Client: The target is bacterial N5-carboxyaminoimidazole ribonucleotide mutase, with the sequence MHNSPIVSIIMGSQSDYETLKYSENICAEFDIPYEIQIISAHRTPKLMFDYAESVKTKGIKVIIAGAGGAAHLPGMVSGLTLVPVLAVPVQSKALNGLDSLLSIVQMPGGIPTATFAIGQAGAVNAALFAIQILAMENDALFKKLEHWRTMKSMNALEGNQIVQEKTRKNQGKQEP

The starting minibinder is GDDFEDRLEEFLEAFDDLREEYPNVSDGARDFFKFMFRIFVKDGKLSLEELKELMRRYFKRFSR

Co-folded model of the target and the binder:
């Protein structure tokens, strides 16, 4: 069985799952072995250290880390491991995720944290970027990504056709 | 005195001692561990000794 995860999805709290589920969905769609768990940097700092120490030996190639508010989890993990961290700022009530974004991107020099868009779009793109990294050494996966892009283009064209049909239908309705 | 500043000074002395033992650790690690002290020790999430032990584990990992 090939159940050993190569992507690790982590988040600061249960409420972050409403965002990080979009990363999970992308990983599942591509059949990427992944794990997902909650690691609170503030409440479980020892767990965070143990996690960061273990990821390379577990075979994790990429980490997707989501957090909102004072979102220190992605940056702290980036400082504790060389496994790439792709960060997803989660939308917060107070500042709609700007506080999340700034908490992540403002790490000291020498501690890079690749940071994506706030919210759902960032979660999707972080997962796709993780797969791009993996695909650099996996031609079959690279072809799956190319196909995925093609299907997204076809879906966008199909969506336009639906709007054009609705527009023609509305324009053809009886005059008032 | 200020017990909190005394503990921070003790922590940073431990960092500096580890840097002498493992001289290839970058300047950024000092700022990183200073930030961790403020987050974890100031708020009582870790004891000073617990953070020092985690810091020693960090130095061992990144010195090889």
């Amino acid at each position: 069985m090939h159940n050993s995860p190569i992507v690790s999805i982590i988040m600061g709290s249960q409420s972050d799952y409403e965002t990080l589920k979009y990363s999970e969905n992308i990983c599942a769609e591509f059949d990427i072995p992944y794990e997902i768990q909650i690691i609170s940097a503030h409440r479980t700092p020892k767990l965070m250290f143990d996690y960061a120490e273990s990821v390379k030996t577990k075979g994790i190639k990429v980490i997707i880390a989501g957090a909102g508010g004072a979102a220190h989890l992605p940056g702290m993990v980036s400082g504790l491991t060389l496994v790439p961290v792709l960060a997803v700022p989660v939308q917060s009530k107070a500042l709609n995720g700007l506080d999340s974004l700034l908490s992540i991107v403002q790490m000291p020099g020498g501690i890079p944290t690749a940071t994506f868009a706030i919210g759902q779009a960032g979660a999707v793109n972080a997962a796709l970027f993780a797969i791009q990294i993996l695909a650099m050494e996996n031609d079959a996966l690279f072809k799956k990504l190319e196909h995925w892009r093609t299907m997204k283009s076809m879906n966008a064209l199909e969506g336009n056709q639906i709007v054009q049909e609705k527009t023609r239908k509305n324009q053809g309705k009886q005059e008032p | 005195g200020d017990d909190f500043e005394d503990r921070l000074e003790e922590f940073l002395e431990a960092f500096d001692d580890l840097r002498e033992e493992y001289p290839n650790v970058s300047d950024g690690a000092r700022d990183f561990f200073k930030f961790m002290f403020r987050i974890f020790v100031k708020d009582g999430k870790l004891s000073l000794e617990e953070l020092k032990e985690l810091m020693r584990r960090y130095f061992k990992r990144f010195s090889r």

Consultant: Every structure, gain, loss and tie discussed here is computed rather than measured.

Client: Does L46→V + L54→V + R57→N make a stronger binder, a weaker one, or no change?

Consultant: A weaker one, by prediction. In the starting design, loop residue L46 rests on the target's P45 and K46, while on helix 3, L54 meets target F49 and R57 forms salt bridges with target D50 and E53. The mutant has no reliable pose, but shorter side chains and a lost charge probably weaken these contacts.

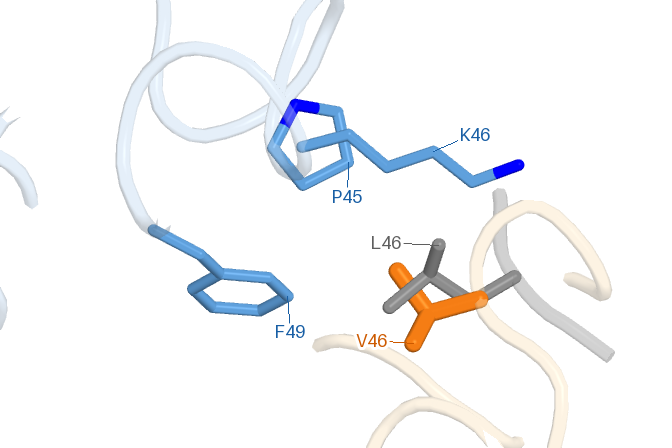
L46→V near target P45, K46 and F49, with the old side chain gray, the new one orange and target residues blue. Dashes in these pictures mark polar contacts in a single prediction; the text counts only contacts that most of the models share.

Client: Is F35→L + K45→V + R57→M harmful or helpful?

Consultant: Harmful, the predictions say. F35, on helix 2, lies against target H72 and M76, and the binder's K45 grazes target H42 and P45. The new arrangement is uncertain, though leucine offers less surface than phenylalanine and methionine cannot keep R57's salt bridges.

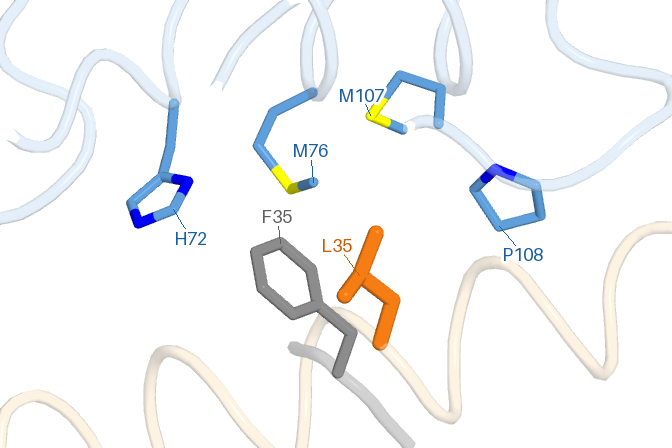
F35→L near target H72, M76, M107 and P108.

Client: Is F40→A + R57→H + R61→L a better binder than the parent sequence?

Consultant: No, it is predicted to be far poorer. F40 covers target A41, P45, M48 and M76 from helix 2. R61, on helix 3, pairs with target E53 and hydrogen-bonds to the backbone of target L80. No dependable pose emerges, plausibly because the ring and both arginines go at once.

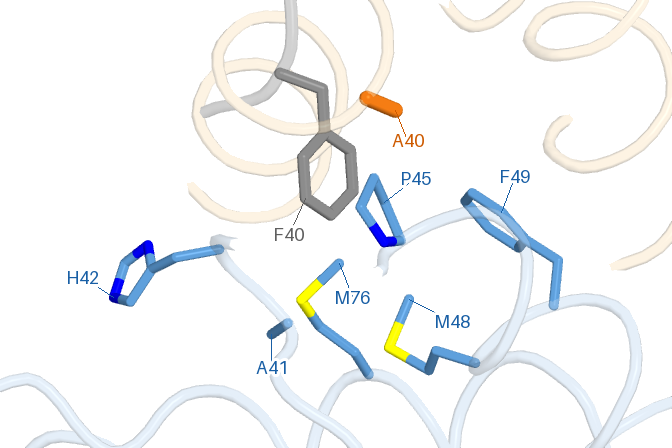
F40→A near target A41, P45, M48 and M76.

Client: Up, down or flat: how does S26→V + L54→Y + F62→M affect binding?

Consultant: Sharply up in the predictions, so this becomes the parent sequence. Y54 keeps leucine's contact with target F49 and also reaches K46, while the binder's F40 and L51 now meet F49 too. V26 brushes target G110 and I111 from a loop where serine had no steady contact. M62 retains target T81 and L82 but gives up L80. Fuller burial of F49 may explain the gain, though no substitution can take sole credit.

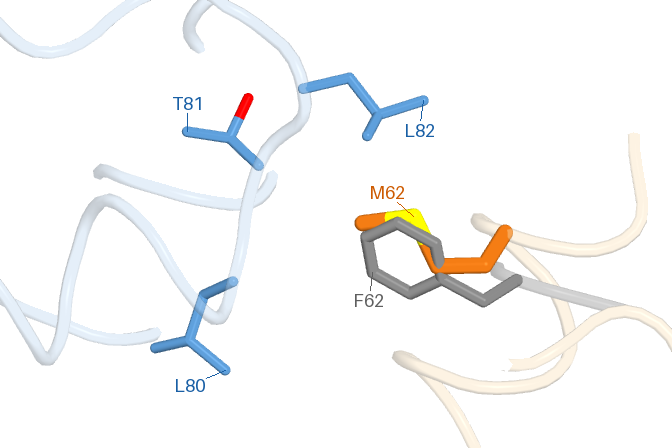
F62→M near target L80, T81 and L82.

Client: Does G28→V + F35→Y + I39→L represent an improvement?

Consultant: No, a large predicted regression. All three sit on helix 2, with G28 skimming target P108, G109 and I111, F35 on H72 and M76, and I39 on M76. Valine may crowd the target's loop, or the new hydroxyl may fit badly, but without a trustworthy pose these are guesses.

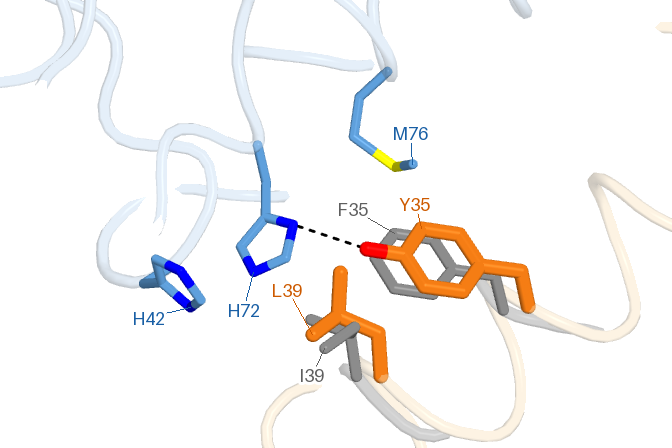
I39→L + F35→Y near target H42, H72 and M76.

Client: Stronger, weaker or unchanged with D31→E + F33→W + K42→G?

Consultant: Predicted stronger, and all three carry forward. On helix 2, F33 only grazes target L80, whereas the larger tryptophan lies against both L80 and F49. E31 meets target P108 as aspartate does, and binder position 42 makes no steady contact either way. The added hydrophobic coverage is the likeliest explanation, though it is not tested alone.

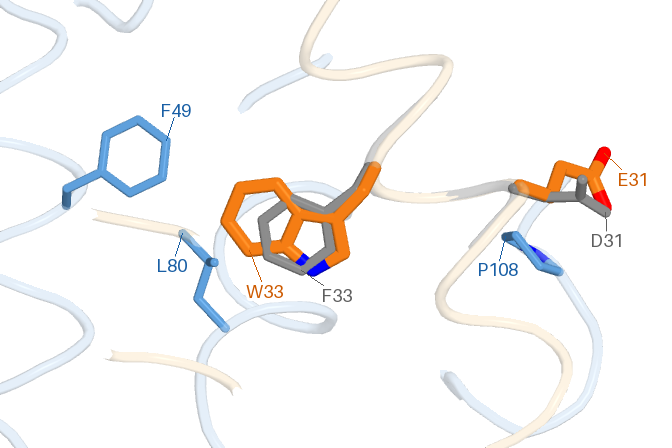
F33→W + D31→E near target F49, L80 and P108.

Client: Does F40→M + Y54→D + R57→K help or harm the complex?

Consultant: It does serious predicted harm, leaving no credible pose. The rings of F40 and Y54 both meet target F49, and R57 pairs with target E53. Methionine and lysine keep some of the old chemistry, so I most suspect aspartate, which would put a charge beside a hydrophobic patch.

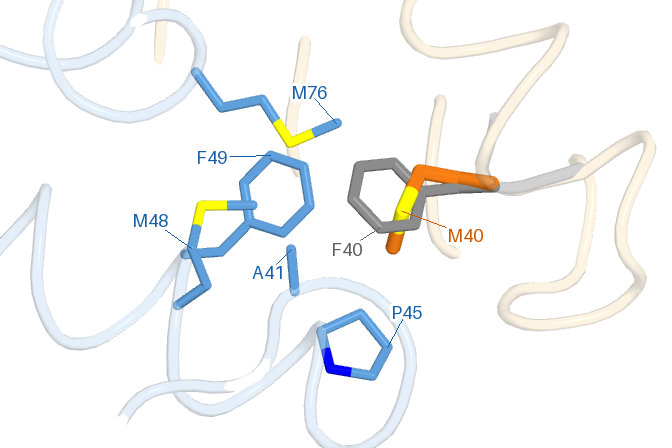
F40→M, laid onto the parent sequence's pose, near target P45, M48, F49 and M76.

Client: Does F32→E + K45→A + E50→L bind better than the parent sequence?

Consultant: No, it is expected to bind much more poorly. F32, on helix 2, nestles among target M76, G79, L80, M107 and I111, where burying a charge should be costly. Leucine also cannot keep the salt bridge from the binder's E50 to target K46, and alanine shortens the lightly engaged K45. The mutant's placement is unresolved.

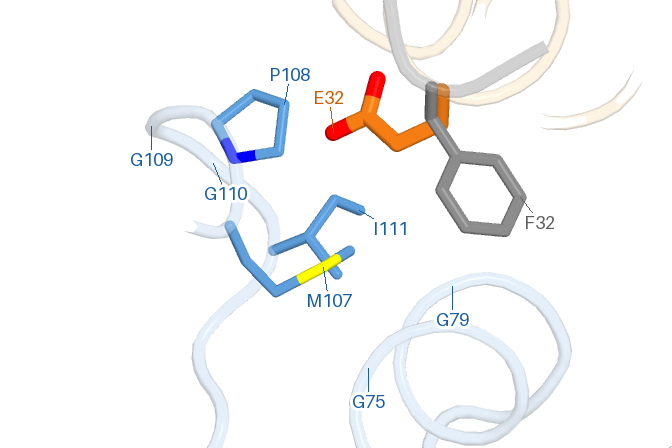
F32→E near target G79, M107 and I111.

Client: Which way does binding move with R19→K + I39→E + K45→L?

Consultant: Up, as modelled, making this the new parent sequence. E39 keeps isoleucine's contact with target M76 and adds a hydrogen bond to target H42. L45 settles against that histidine, which lysine only brushes. Position 19, on helix 1, has no steady contact before or after, so the gain probably arises around H42.

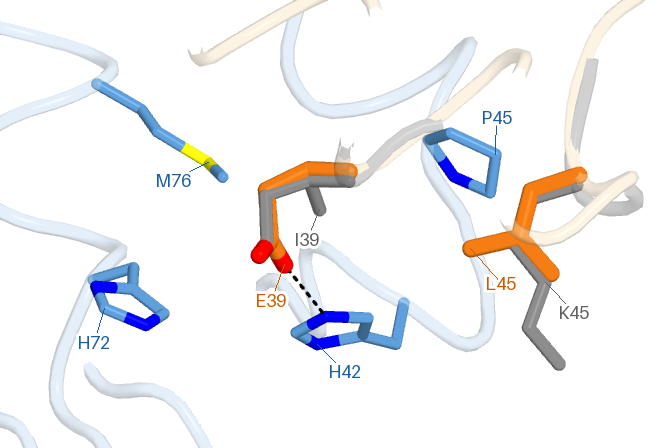
I39→E + K45→L near target H42, P45, H72 and M76.

Client: Is F15→W + F40→L + S63→G an improvement?

Consultant: No, predicted binding is neither better nor worse, so the parent sequence stays. L40 holds target F49 and M76 but loses A41, P45 and M48. Nearby, the binder's Y54 regains contact with target K46 and its L46 leaves target F49. Positions 15 and 63 stay clear of the target. Apparently the ring's extra reach is dispensable here.

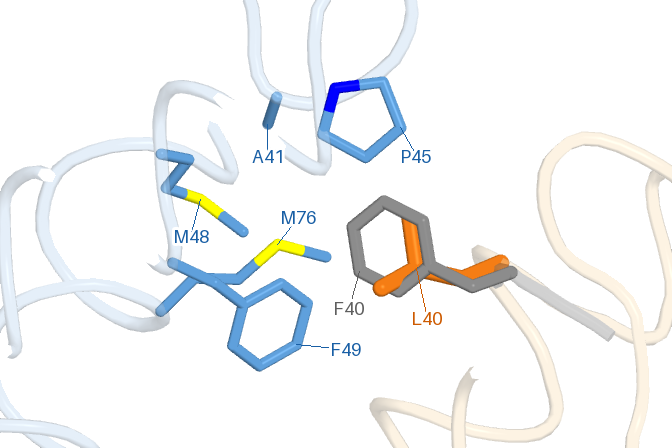
F40→L near target A41, P45, M48, F49 and M76.

Client: Where does F32→L + E39→K + R61→L fall: stronger, weaker or unchanged?

Consultant: Much weaker, by prediction. L32 keeps target G79 and I111 but loses M76, L80 and M107. K39 drops the hydrogen bond to target H42, and L61 still touches target E53 but loses both the salt bridge and the backbone hydrogen bond. R57 recovers its pairing with target D50, seemingly too little to compensate.

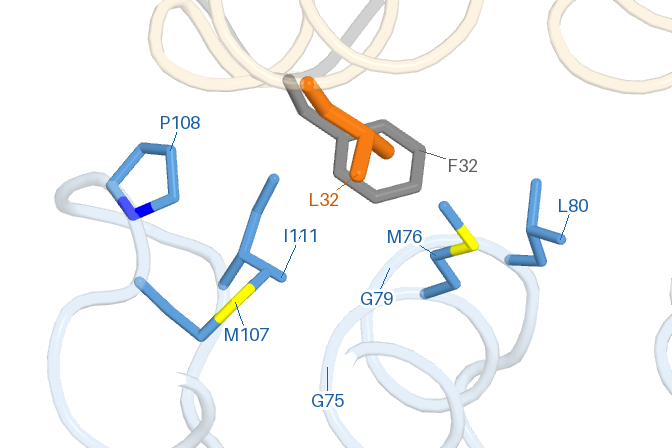
F32→L near target M76, G79, L80, M107 and I111.

Client: Is F4→L + F15→W + F40→L helpful or harmful?

Consultant: Neither; the prediction is roughly neutral. The two helix 1 positions make no steady target contact. Of the target residues that phenylalanine meets, L40 now keeps only F49, which suggests that this may be the contact that matters most.

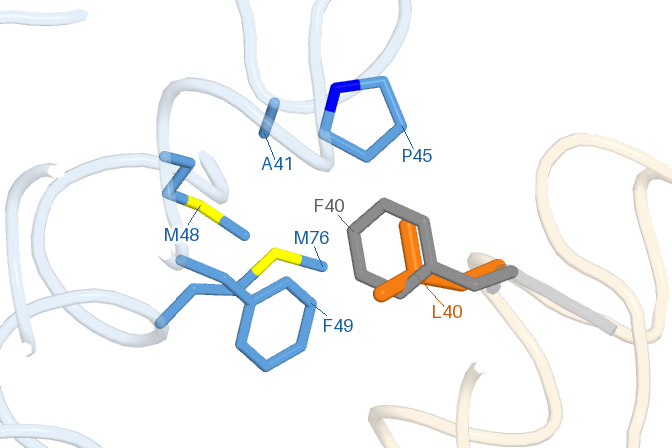
F40→L near target P45, M48, F49 and M76.

Client: Would V26→I + F40→V + L45→F outdo the parent sequence?

Consultant: No, it is modelled as a poorer binder. V40 only brushes target A41 and P45 and no longer reaches F49. F45 meets target H42 as leucine does, and I26 sits more firmly on target G110. Since leucine is tolerated at position 40, valine may simply be too short.

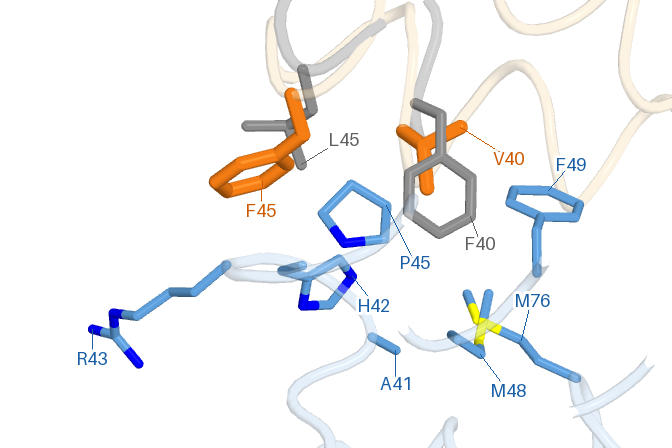
F40→V + L45→F near target A41, H42, P45 and F49.

Client: Up, down or flat for E39→K + L51→E + R61→K?

Consultant: Steeply down in the predictions, with no convincing pose. The substitutions reverse the charge of target H42's hydrogen-bond partner, replace a helix 3 leucine on target F49 with an acid, and shorten the side chain bridging target E53 and L80. Any of these could contribute.

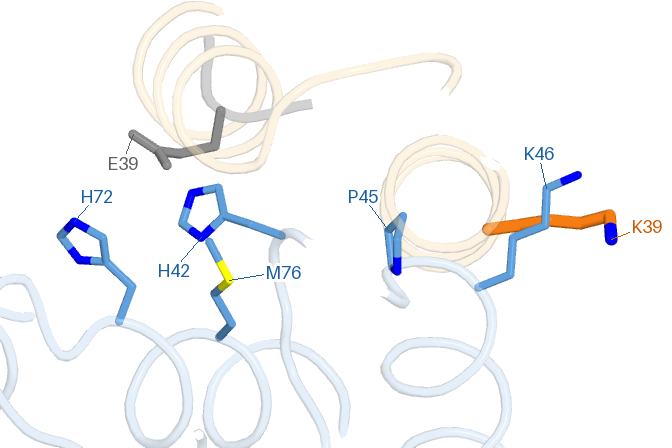
E39→K, laid onto the parent sequence's pose, near target H42, H72 and M76.

Client: Does E9→K + F40→L + S47→T improve binding?

Consultant: No, the computed binding is about level. L40 again trades the ring's broad coverage for target F49 and M76 alone, while E39 picks up target H72. Positions 9 and 47 have no steady contacts before or after.

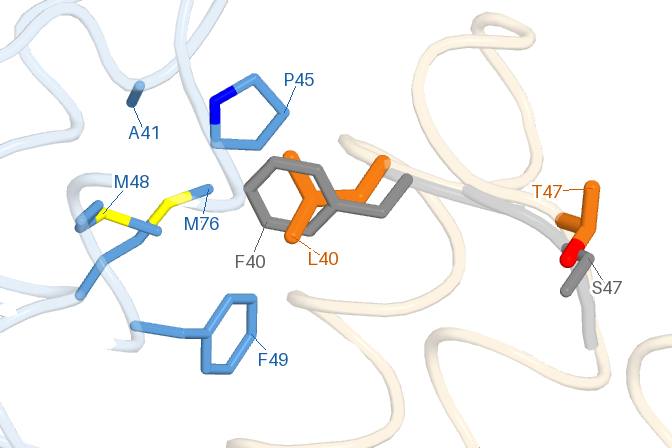
F40→L + S47→T, with target P45, M48, F49 and M76.

Client: Is F32→V + L45→K + R57→S stronger, weaker or no different?

Consultant: Far weaker, by prediction. V32 reaches only target P108 and I111, abandoning most of phenylalanine's pocket. K45 still meets target H42. S57 hydrogen-bonds to target E53, but neither it nor R61 now forms a salt bridge there. A new hydrogen bond from Y58 to the backbone of target G79 apparently cannot offset these losses.

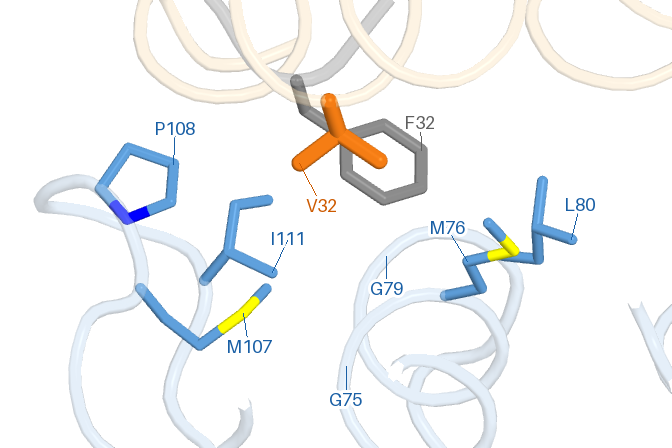
F32→V near target M76, L80, M107, P108 and I111.

Client: Which design is best overall?

Consultant: The one combining S26→V + L54→Y + F62→M, then D31→E + F33→W + K42→G, then R19→K + I39→E + K45→L. Its predicted binding far exceeds that of the starting design, and its interface is modelled with confidence.

Its sequence is GDDFEDRLEEFLEAFDDLKEEYPNVVDGAREFWKFMFREFVGDGLLSLEELKEYMRRYFKRMSR

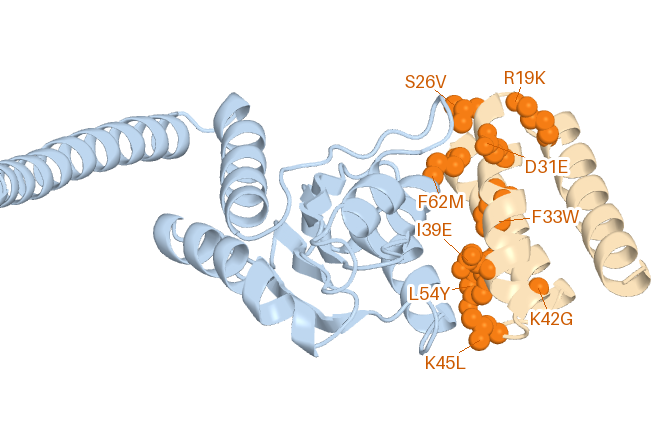
The whole final complex, with the target pale blue, the binder pale orange and side chains that differ from the start as orange spheres.

Client: What does this target want from a binder?

Consultant: The predictions favor broad hydrophobic coverage from helices 2 and 3. F32 fills the pocket between target M76 and I111, F35 and M36 cover M76, and W33, F40, L46, L51 and Y54 surround target F49. Y58 and M62 extend over target L80 to L82. Position 40 accepts phenylalanine or leucine.

At the edges, they favor E39 and L45 against target H42, E50 opposite target K46, and arginines at 57 and 61 facing target E53. They disfavor small residues at 32 or 40, acids at 32, 51 or 54, lysine at 39, and loss of either arginine. Because substitutions always come in groups, each of these preferences is an inference.